# Mutations in a nanobody directed at a winged helix-turn-helix regulator

A lone tryptophan marked the site examined on the target, a winged helix-turn-helix transcriptional regulator from unclassified Theionarchaea. It sat in a strand, with loops and helices completing the surrounding surface.

Target sequence: MDEKKEEDFLRVISLKGTRDILKYLDKHGMAQHQQLDAFINTCTLNRRLNQLLKYSLIQHHLDKKDARREWYSLTERGKKILKHLEDMILAVEGPYIDSR

Starting nanobody sequence: QVQLVESGGGLVQAGGSLRLSCAASGFTGKIESMTWYRQAPGKEREWVAAILTGSDFTHYADSVKGRFTISRDNAKNTVYLQMNSLKPEDTAVYYCNVLVKDSSGKFRDYWGQGTQVTVSA

Computed backbone of the complex, before any changes:
């Protein structure tokens, strides 16, 4: 991954809604667009989904019999990234205590 | 009134099998998906397996993949969870969730009361 892609990836994982979408999919297994739209406005949601698909953190499934029925789930990569994000947040949470 | 009737829970030894059922009735609209969740004591509720109506696409949590099978009976609006090779860590209350889309396109989900599954060592 070149430096420009690394910078873009780090930006995407820091954006509003990224962790919320990953957490929702981890907790519920899958979601249709309308379920995610309940807590993220549509414009932001569409942009975030495209960004998460770009890095293969989520996968898209289209129902071949009904093209309006599409849903998203976490990839194995997405699960790993979510865990790392949560671990990083936990590492800086609360007052600093010298652990020497 | 919307009713979800879960059944098939019980006590079983590790390595055994159980088959859960959830029958949905009394709703208006179309069922979009049927999902099994479980909640162990002191833990958050987690999804287990889901089936999309229409396509019959199925999806499983990693912890149960290869051991559990979700299926449904279209004629009865009933979803099943066949649980094989049960482990003590599968002990939980299992909940059925049904996602319904009404004629205006509005989504609503419904939950059952849960059925206890206990797997002894």
């Amino acid at each position: 991954m070149d430096e420009k892609k690394e910078e873009d990836f780090l930006r995407v994982i820091s954006l509003k809604g990224t962790r919320d979408i990953l957490k929702y999919l981890d907790k519920h297994g899958m979601a249709q667009h309308q379920q995610l739209d309940a807590f993220i406005n549509t414009c932001t949601l569409n942009r975030r989904l495209n960004q998460l698909l770009k890095y293969s953190l989520i996968q898209h499934h289209l129902d071949k019999k009904d093209a309006r029925r599409e849903w998203y789930s976490l990839t194995e990569r997405g699960k790993k990234i979510l865990k790392h994000l949560e671990d990083m947040i936990l590492a800086v949470e609360g007052p600093y205590i010298d652990s020497r | 009134q919307v009713q979800l009737v879960e059944s098939g829970g019980g006590l079983v030894q590790a390595g055994g099998s159980l088959r859960l059922s959830c029958a949905a009735s009394g709703f208006t609209g179309k069922i979009e998906s049927m999902t099994w969740y479980r909640q162990a004591p002191g833990k958050e509720r987690e999804w287990v397996a889901a089936i999309l109506t229409g396509s019959d696409f199925t999806h499983y949590a990693d912890s149960v993949k290869g051991r559990f099978t979700i299926s449904r009976d279209n004629a009865k609006n009933t979803v099943y969870l066949q649980m094989n090779s049960l482990k003590p860590e599968d002990t939980a209350v299992y909940y059925c969730n049904v996602l319904v889309k009404d004629s205006s396109g509005k989504f609503r989900d419904y939950w059952g009361q849960g059925t206890q599954v206990t797997v002894s060592a």

All structures and binding effects described here were predicted by computation, and none was measured. Residues are numbered sequentially along each chain, without an antibody numbering scheme. Each candidate was built from the running best and compared with it, beginning with the starting nanobody.

## Candidate 1: E32D/F57Y/H59S

The mutations shortened the binder's Glu32 in CDR1 and, in CDR2, added a hydroxyl to Phe57 and replaced His59 with serine. The starting nanobody had no reliable placement on the target, so the old residues had no assignable contacts. The modelled interface deteriorated. This candidate could not be placed reliably either, leaving the cause and each mutation's share unresolved.

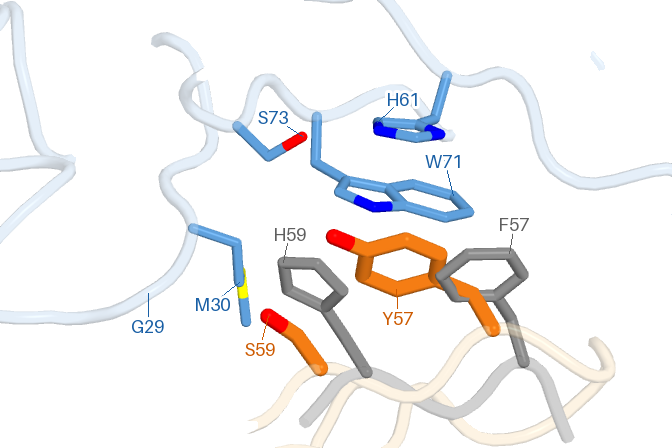
F57Y/H59S near target Gly29, Met30, His61, Trp71 and Ser73, with old side chains in gray, new ones in orange and target residues in blue. Each close-up shows one of several predicted models, with close polar atoms joined by dashes; the discussion ignores those that don't recur across predictions.

## Candidate 2: A50L/H59N/D109N

Again from the starting nanobody, Ala50 and His59 in CDR2 became leucine and asparagine, and Asp109 in CDR3 lost its charge. None had established contacts. The modelled interface improved greatly, and this candidate became the running best.

In the resulting complex, binder Leu50 packed against the target loop residues Gly29 and Met30, and binder Asn59 hydrogen-bonded to the backbone of that glycine. Binder Asn109 made no persistent contact. Leucine plausibly supplied a nonpolar surface for the loop, although this comparison alone could not separate the three mutations.

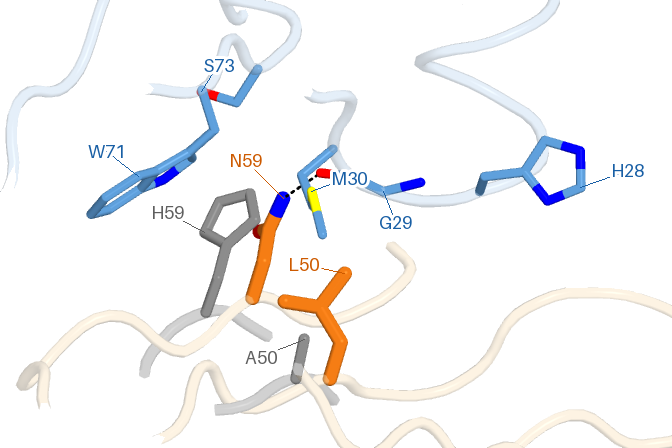
A50L/H59N beside target His28, Gly29, Met30, Trp71 and Ser73.

## Candidate 3: L50A

Binder Leu50, which rested on target Gly29 and Met30, was returned to alanine. The modelled interface deteriorated sharply, and the nanobody no longer had a dependable orientation. This single reversion isolated Leu50 as important, probably because a methyl group could not reach the loop surface that leucine covered.

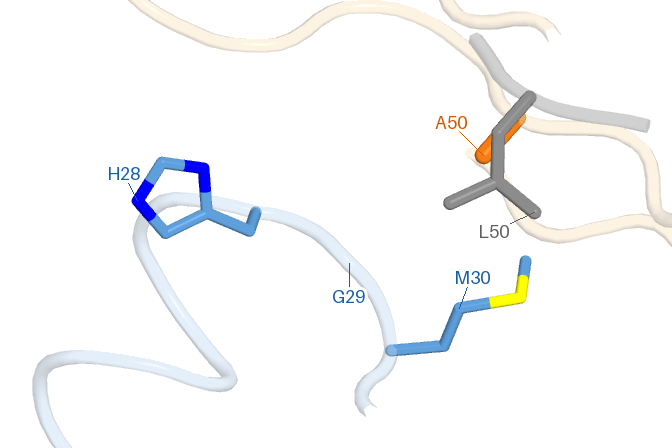
L50A opposite target His28, Gly29 and Met30.

## Candidate 4: K30S

Serine replaced the binder's Lys30, a CDR1 residue with no lasting target contact. A large deterioration of the modelled interface followed. Serine also stayed clear of the target, yet the backbone hydrogen bond from binder Phe107 to target Gln34 disappeared. Local contacts did not explain the result, and any effect on loop shape or overall charge remained conjecture.

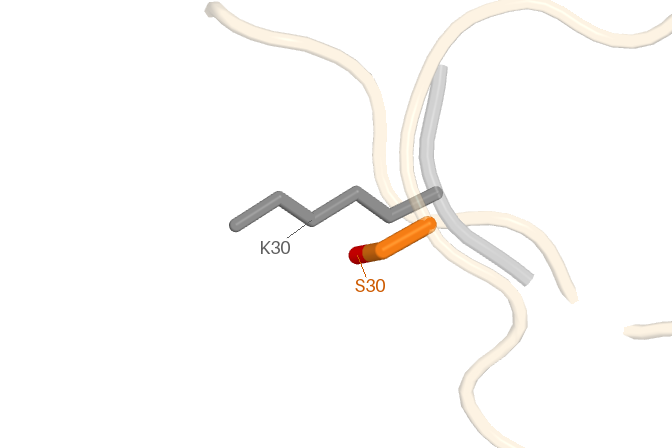
K30S in the binder, with no target residue near enough to be drawn.

## Candidate 5: N59K

Binder Asn59, hydrogen-bonded to the backbone of target Gly29, was changed to lysine. The modelled interface deteriorated severely, leaving no trustworthy arrangement of the two chains. A long, positively charged side chain may have been difficult to accommodate so close to the target loop.

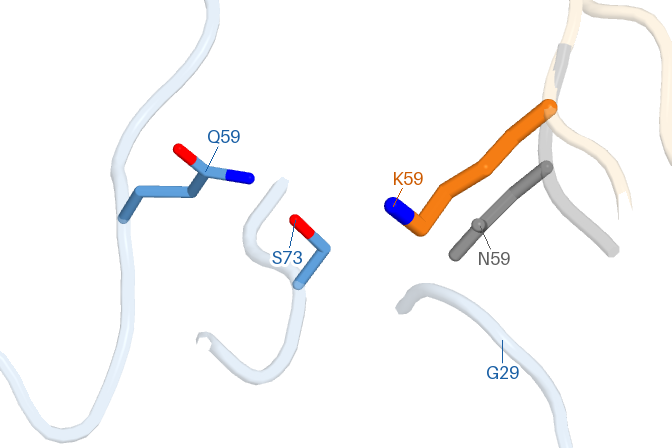
N59K with target Gly29, Gln59 and Ser73.

## Candidate 6: F107S

Phe107 in the binder's CDR3 lay against target Gln32, Gln34 and Gln35, and its backbone hydrogen-bonded to Gln34. With serine in its place, the modelled interface deteriorated greatly, and the complex became uncertain. Glutamine offers methylene groups and a flat amide against which an aromatic ring can pack. Serine was probably too small to cover this cluster of glutamines.

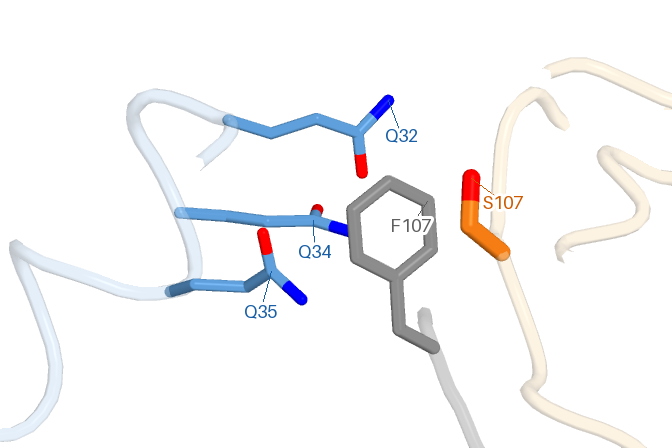
F107S facing target Gln32, Gln34 and Gln35.

## Candidate 7: L50A/D56G/N59H

Three CDR2 residues changed together. Binder Leu50, which contacted target Gly29 and Met30, became alanine; binder Asp56, without a regular partner, became glycine; and binder Asn59, bonded to the Gly29 backbone, became histidine. The modelled interface deteriorated markedly, and no new contacts could be assigned. L50A alone had already produced a large loss, so the result said little about either accompanying mutation.

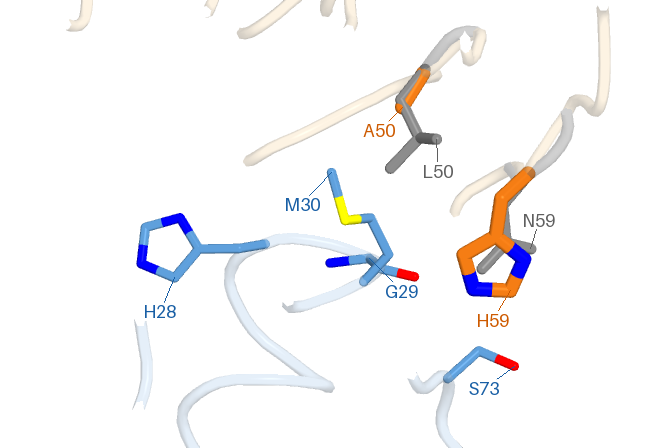
L50A/N59H superimposed on the earlier design's pose, near target His28, Gly29, Met30 and Ser73.

## Candidate 8: L52W

Tryptophan was substituted for the binder's Leu52, a CDR2 residue that packed against target Trp71. The result was a steep deterioration of the modelled interface, with no convincing binding geometry. Both side chains are hydrophobic, so the likelier difficulty was shape: the broad, rigid indole may not have fitted the space occupied by leucine.

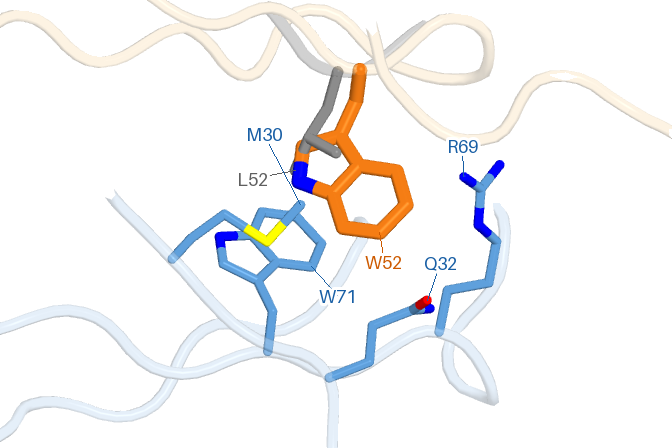
L52W among target Met30, Gln32, Arg69 and Trp71.

## Candidate 9: T53Q

Binder Thr53 in CDR2, whose backbone hydrogen-bonded to target Arg69, became glutamine. The modelled interface deteriorated.

Glutamine only grazed target Asp63, Arg69 and Trp71. Binder Ile31 gained a backbone hydrogen bond to target Arg69, and binder Asp56 formed a salt bridge with target Lys64. However, the binder lost the Glu32 backbone bond to target Arg69, along with the packing of its Phe57 and Asp62 against target Trp71 and Lys79, respectively. Removing the β-branched threonine may have shifted CDR2, at a cost the new contacts did not repay.

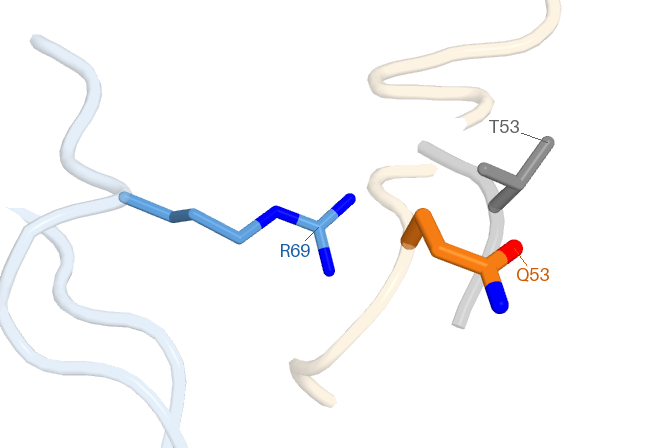
T53Q next to target Arg69.

## Candidate 10: E32T

The binder's Glu32 hydrogen-bonded to target Gln32 and held target Arg69 through both a salt bridge and a backbone hydrogen bond. When it became threonine, the modelled interface deteriorated substantially, and the nanobody could not be positioned with confidence. The shorter, neutral side chain could not form a salt bridge and probably lacked the reach to link the two target residues.

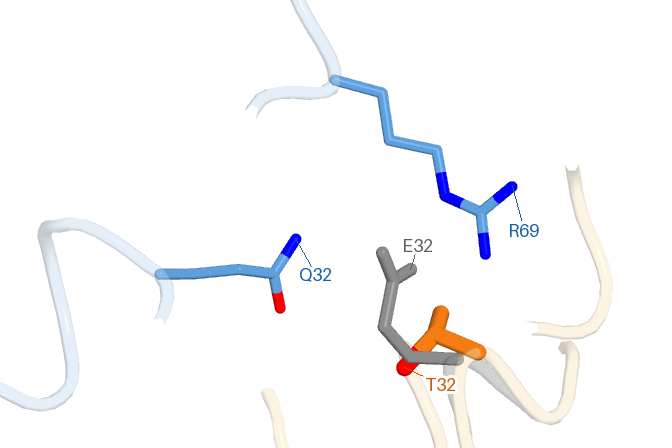
E32T overlaid on the earlier design's pose, with target Gln32 and Arg69.

## Candidate 11: F57D

Aspartate replaced binder Phe57, which lay across the target strand residues His61 and Trp71. The modelled interface deteriorated sharply. Aspartate made only marginal contact with His61, and the backbone hydrogen bonds from binder Thr53 to target Arg69 and from binder Phe107 to target Gln34 were lost. Exchanging a ring for a small, charged group presumably removed packing that also steadied more distant contacts.

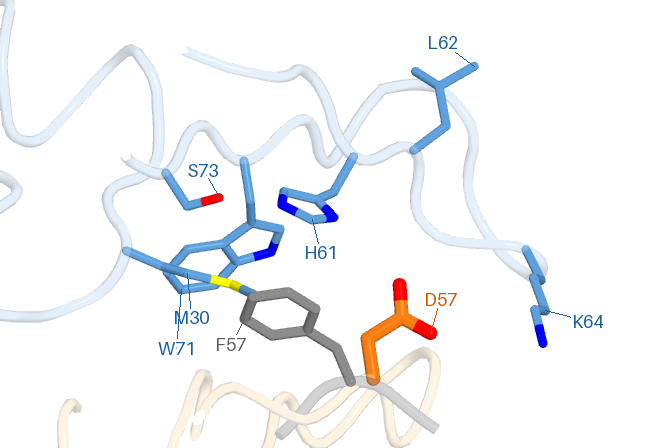
F57D near target Met30, His61, Lys64, Trp71 and Ser73.

## Candidate 12: G105T

Gly105 in the binder's CDR3, which used its backbone to hydrogen-bond to target Gln34, was mutated to threonine. A deterioration of the modelled interface resulted. Threonine merely brushed Gln34, while binder Phe107 lost its own backbone bond to that residue and its packing against target Gln35. Glycine permits backbone angles that threonine disfavors, and these may have helped CDR3 approach the glutamines.

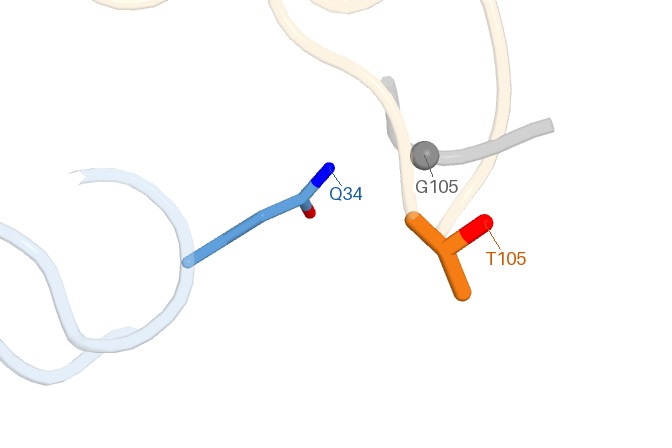
G105T alongside target Gln34.

## Candidate 13: F107H

Histidine was introduced at binder Phe107, which covered target Gln32, Gln34 and Gln35 and made a backbone bond to Gln34. The modelled interface deteriorated severely, and no credible complex emerged. Aromaticity alone appeared insufficient, perhaps because imidazole is smaller and more polar than a phenyl ring.

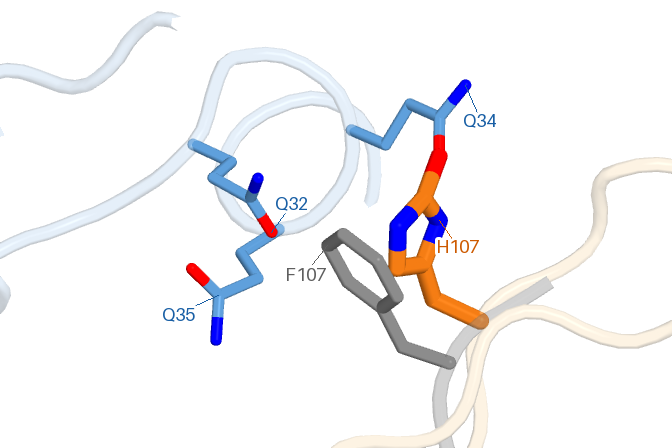
F107H with target Gln32, Gln34 and Gln35.

## Candidate 14: S33E

Binder Ser33 in CDR1, in only faint contact with target Met30, became glutamate. The modelled interface underwent a large deterioration, and the nanobody's placement became unreliable. A carboxylate beside the nonpolar methionine may have had to shed water without finding a compensating partner.

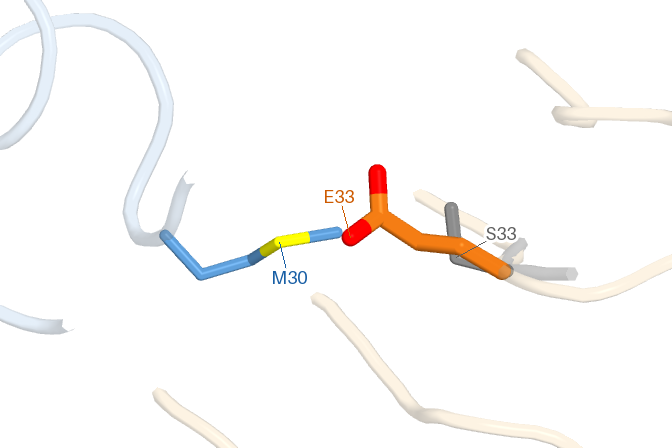
S33E laid over the earlier design's pose, beside target Met30.

## Candidate 15: E32Y

Tyrosine took the place of binder Glu32, the polar link to target Gln32 and Arg69. The modelled interface deteriorated greatly, with the complex too uncertain for contacts to be read. Together with E32T, this suggested that a hydroxyl group, whether on a small or a large side chain, could not substitute for a carboxylate at glutamate's reach.

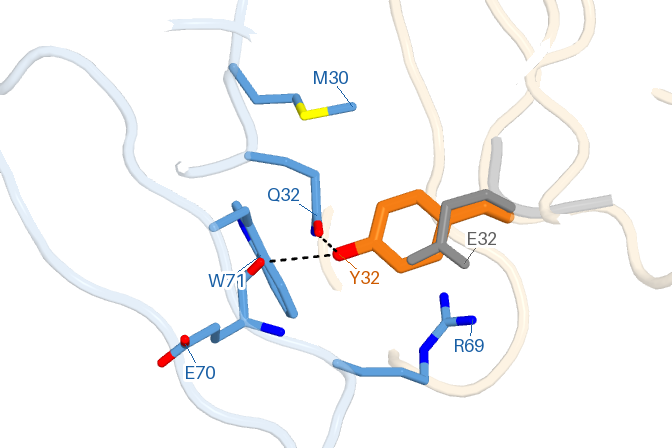
E32Y among target Met30, Gln32, Arg69, Glu70 and Trp71.

## Candidate 16: S33M

Binder Ser33, which scarcely reached target Met30, was changed to methionine. The modelled interface improved, and the mutation was carried forward in the running best.

Binder Met33 packed against target Trp71, as did the neighboring binder Glu32. The backbone of binder Gly54 gained a hydrogen bond to target Asp63, and binder Thr53 now bonded to target Arg69 through its side chain instead of its backbone. In exchange, binder Phe57 left Trp71, and binder Asn59 lost its bond to target Gly29. Given the result with glutamate, the benefit probably came from flexible, nonpolar bulk against the indole and not from length alone.

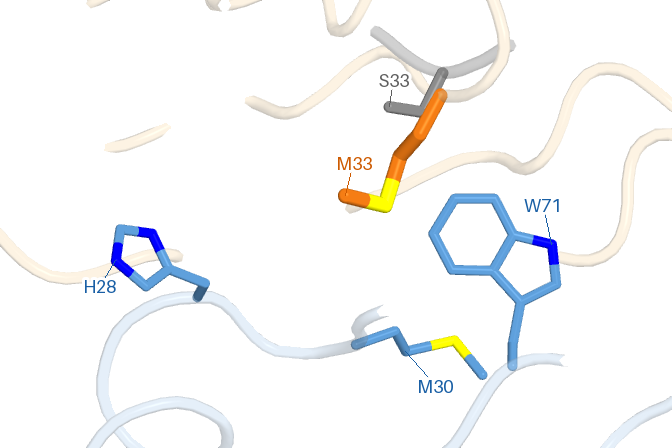
S33M near target His28, Met30 and Trp71.

## Candidate 17: L52E

In the updated running best, binder Leu52 contacted target Met30, Asp63 and Trp71. Its replacement by glutamate made the modelled interface deteriorate steeply, and no well-defined complex remained. The new charge was probably ill suited to two nonpolar neighbors and may have been repelled by the target's aspartate. Taken with L52W, this pointed to a need for a hydrophobic side chain of moderate size.

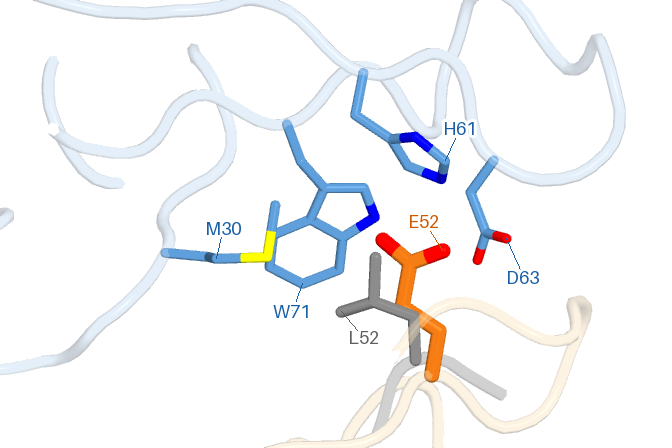
L52E superimposed on the earlier design's pose, with target Met30, His61, Asp63 and Trp71.

## Candidate 18: F107Y

This mutation added a hydroxyl to binder Phe107, which still packed against target Gln32, Gln34 and Gln35. The modelled interface deteriorated markedly.

Tyrosine retained the first two glutamines but lost Gln35. Binder Asn59 regained its bond to the target Gly29 backbone, and binder Lys65 formed a salt bridge with target Glu76. Meanwhile, hydrogen bonds from binder Glu32, Thr53 and Ser55 to target Gln32, Arg69 and Asp63, respectively, disappeared. Accommodating the hydroxyl may have tilted the nanobody and disturbed its other loops.

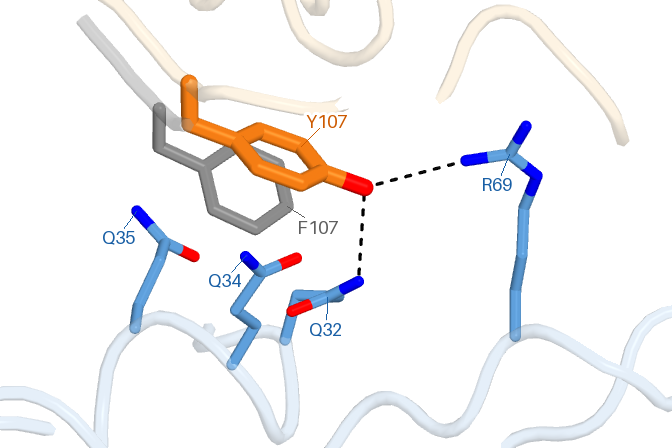
F107Y facing target Gln32, Gln34, Gln35 and Arg69.

## Candidate 19: N59H

Binder Asn59, by now only skimming target Met30 and Ser73, was returned to the original histidine. The modelled interface improved, making this candidate the running best.

Histidine packed against target Met30. In the binder's framework, Tyr37 gained packing against target His28, and Trp47 formed a backbone-to-backbone hydrogen bond with target Lys27. Binder Phe107 also made its backbone bond to target Gln34, whereas binder Thr53 lost its bond to target Arg69. A compact ring probably suited the methionine better than an amide or a long cationic chain, at least with binder Met33 and Leu50 present. Inclusion in an earlier favorable combination had therefore been no proof that N59H itself helped.

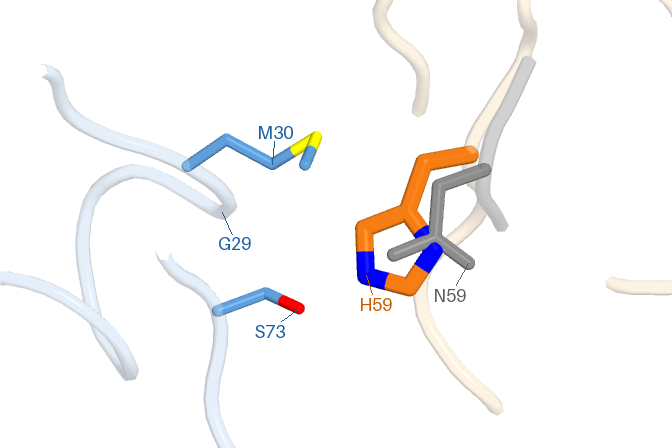
N59H beside target Gly29, Met30 and Ser73.

## Final design: S33M/A50L/D109N

Candidate 19 was the best design overall. Its modelled interface was greatly improved over that of the starting nanobody and was predicted with confidence. Single mutations supported the contributions of binder Met33 and Leu50, whereas D109N was never tested alone.

Final nanobody sequence: QVQLVESGGGLVQAGGSLRLSCAASGFTGKIEMMTWYRQAPGKEREWVALILTGSDFTHYADSVKGRFTISRDNAKNTVYLQMNSLKPEDTAVYYCNVLVKDSSGKFRNYWGQGTQVTVSA

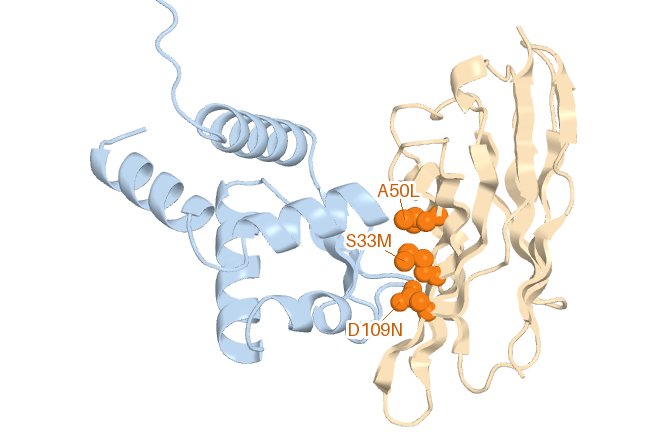
The whole final complex, with the target in pale blue, the binder in pale orange and side chains that differ from the start as orange spheres.

## What the predictions favored against this target

Around target Gly29, Met30, His61 and Trp71, the predictions favored closely fitted, largely nonpolar packing. The binder supplied it through Met33, Leu50, Leu52 and Phe57, with His59 adding a compact ring against the target's methionine. Two further anchors appeared specific: binder Glu32, which paired with target Arg69 and Gln32, and binder Phe107, which covered target Gln32, Gln34 and Gln35 with support from binder Gly105.

Other contacts were modelled but never probed by mutation. Binder Tyr37 and Trp47 engaged the target segment from Asp26 to Gly29, binder Gly54 and Ser55 bonded to target Asp63, and binder Asp62 paired with target Lys79 despite lying near the like-charged target Glu76.

In the binder, the predictions disfavored acidic side chains at positions 33, 52 and 57, lysine at 59, alanine at 50 and tryptophan at 52. They also argued against neutral replacements for Glu32 and against every tested substitute for Phe107, even histidine and tyrosine. Lys30, Thr53 and Gly105 were better retained, since replacing each disturbed contacts beyond the mutated residue.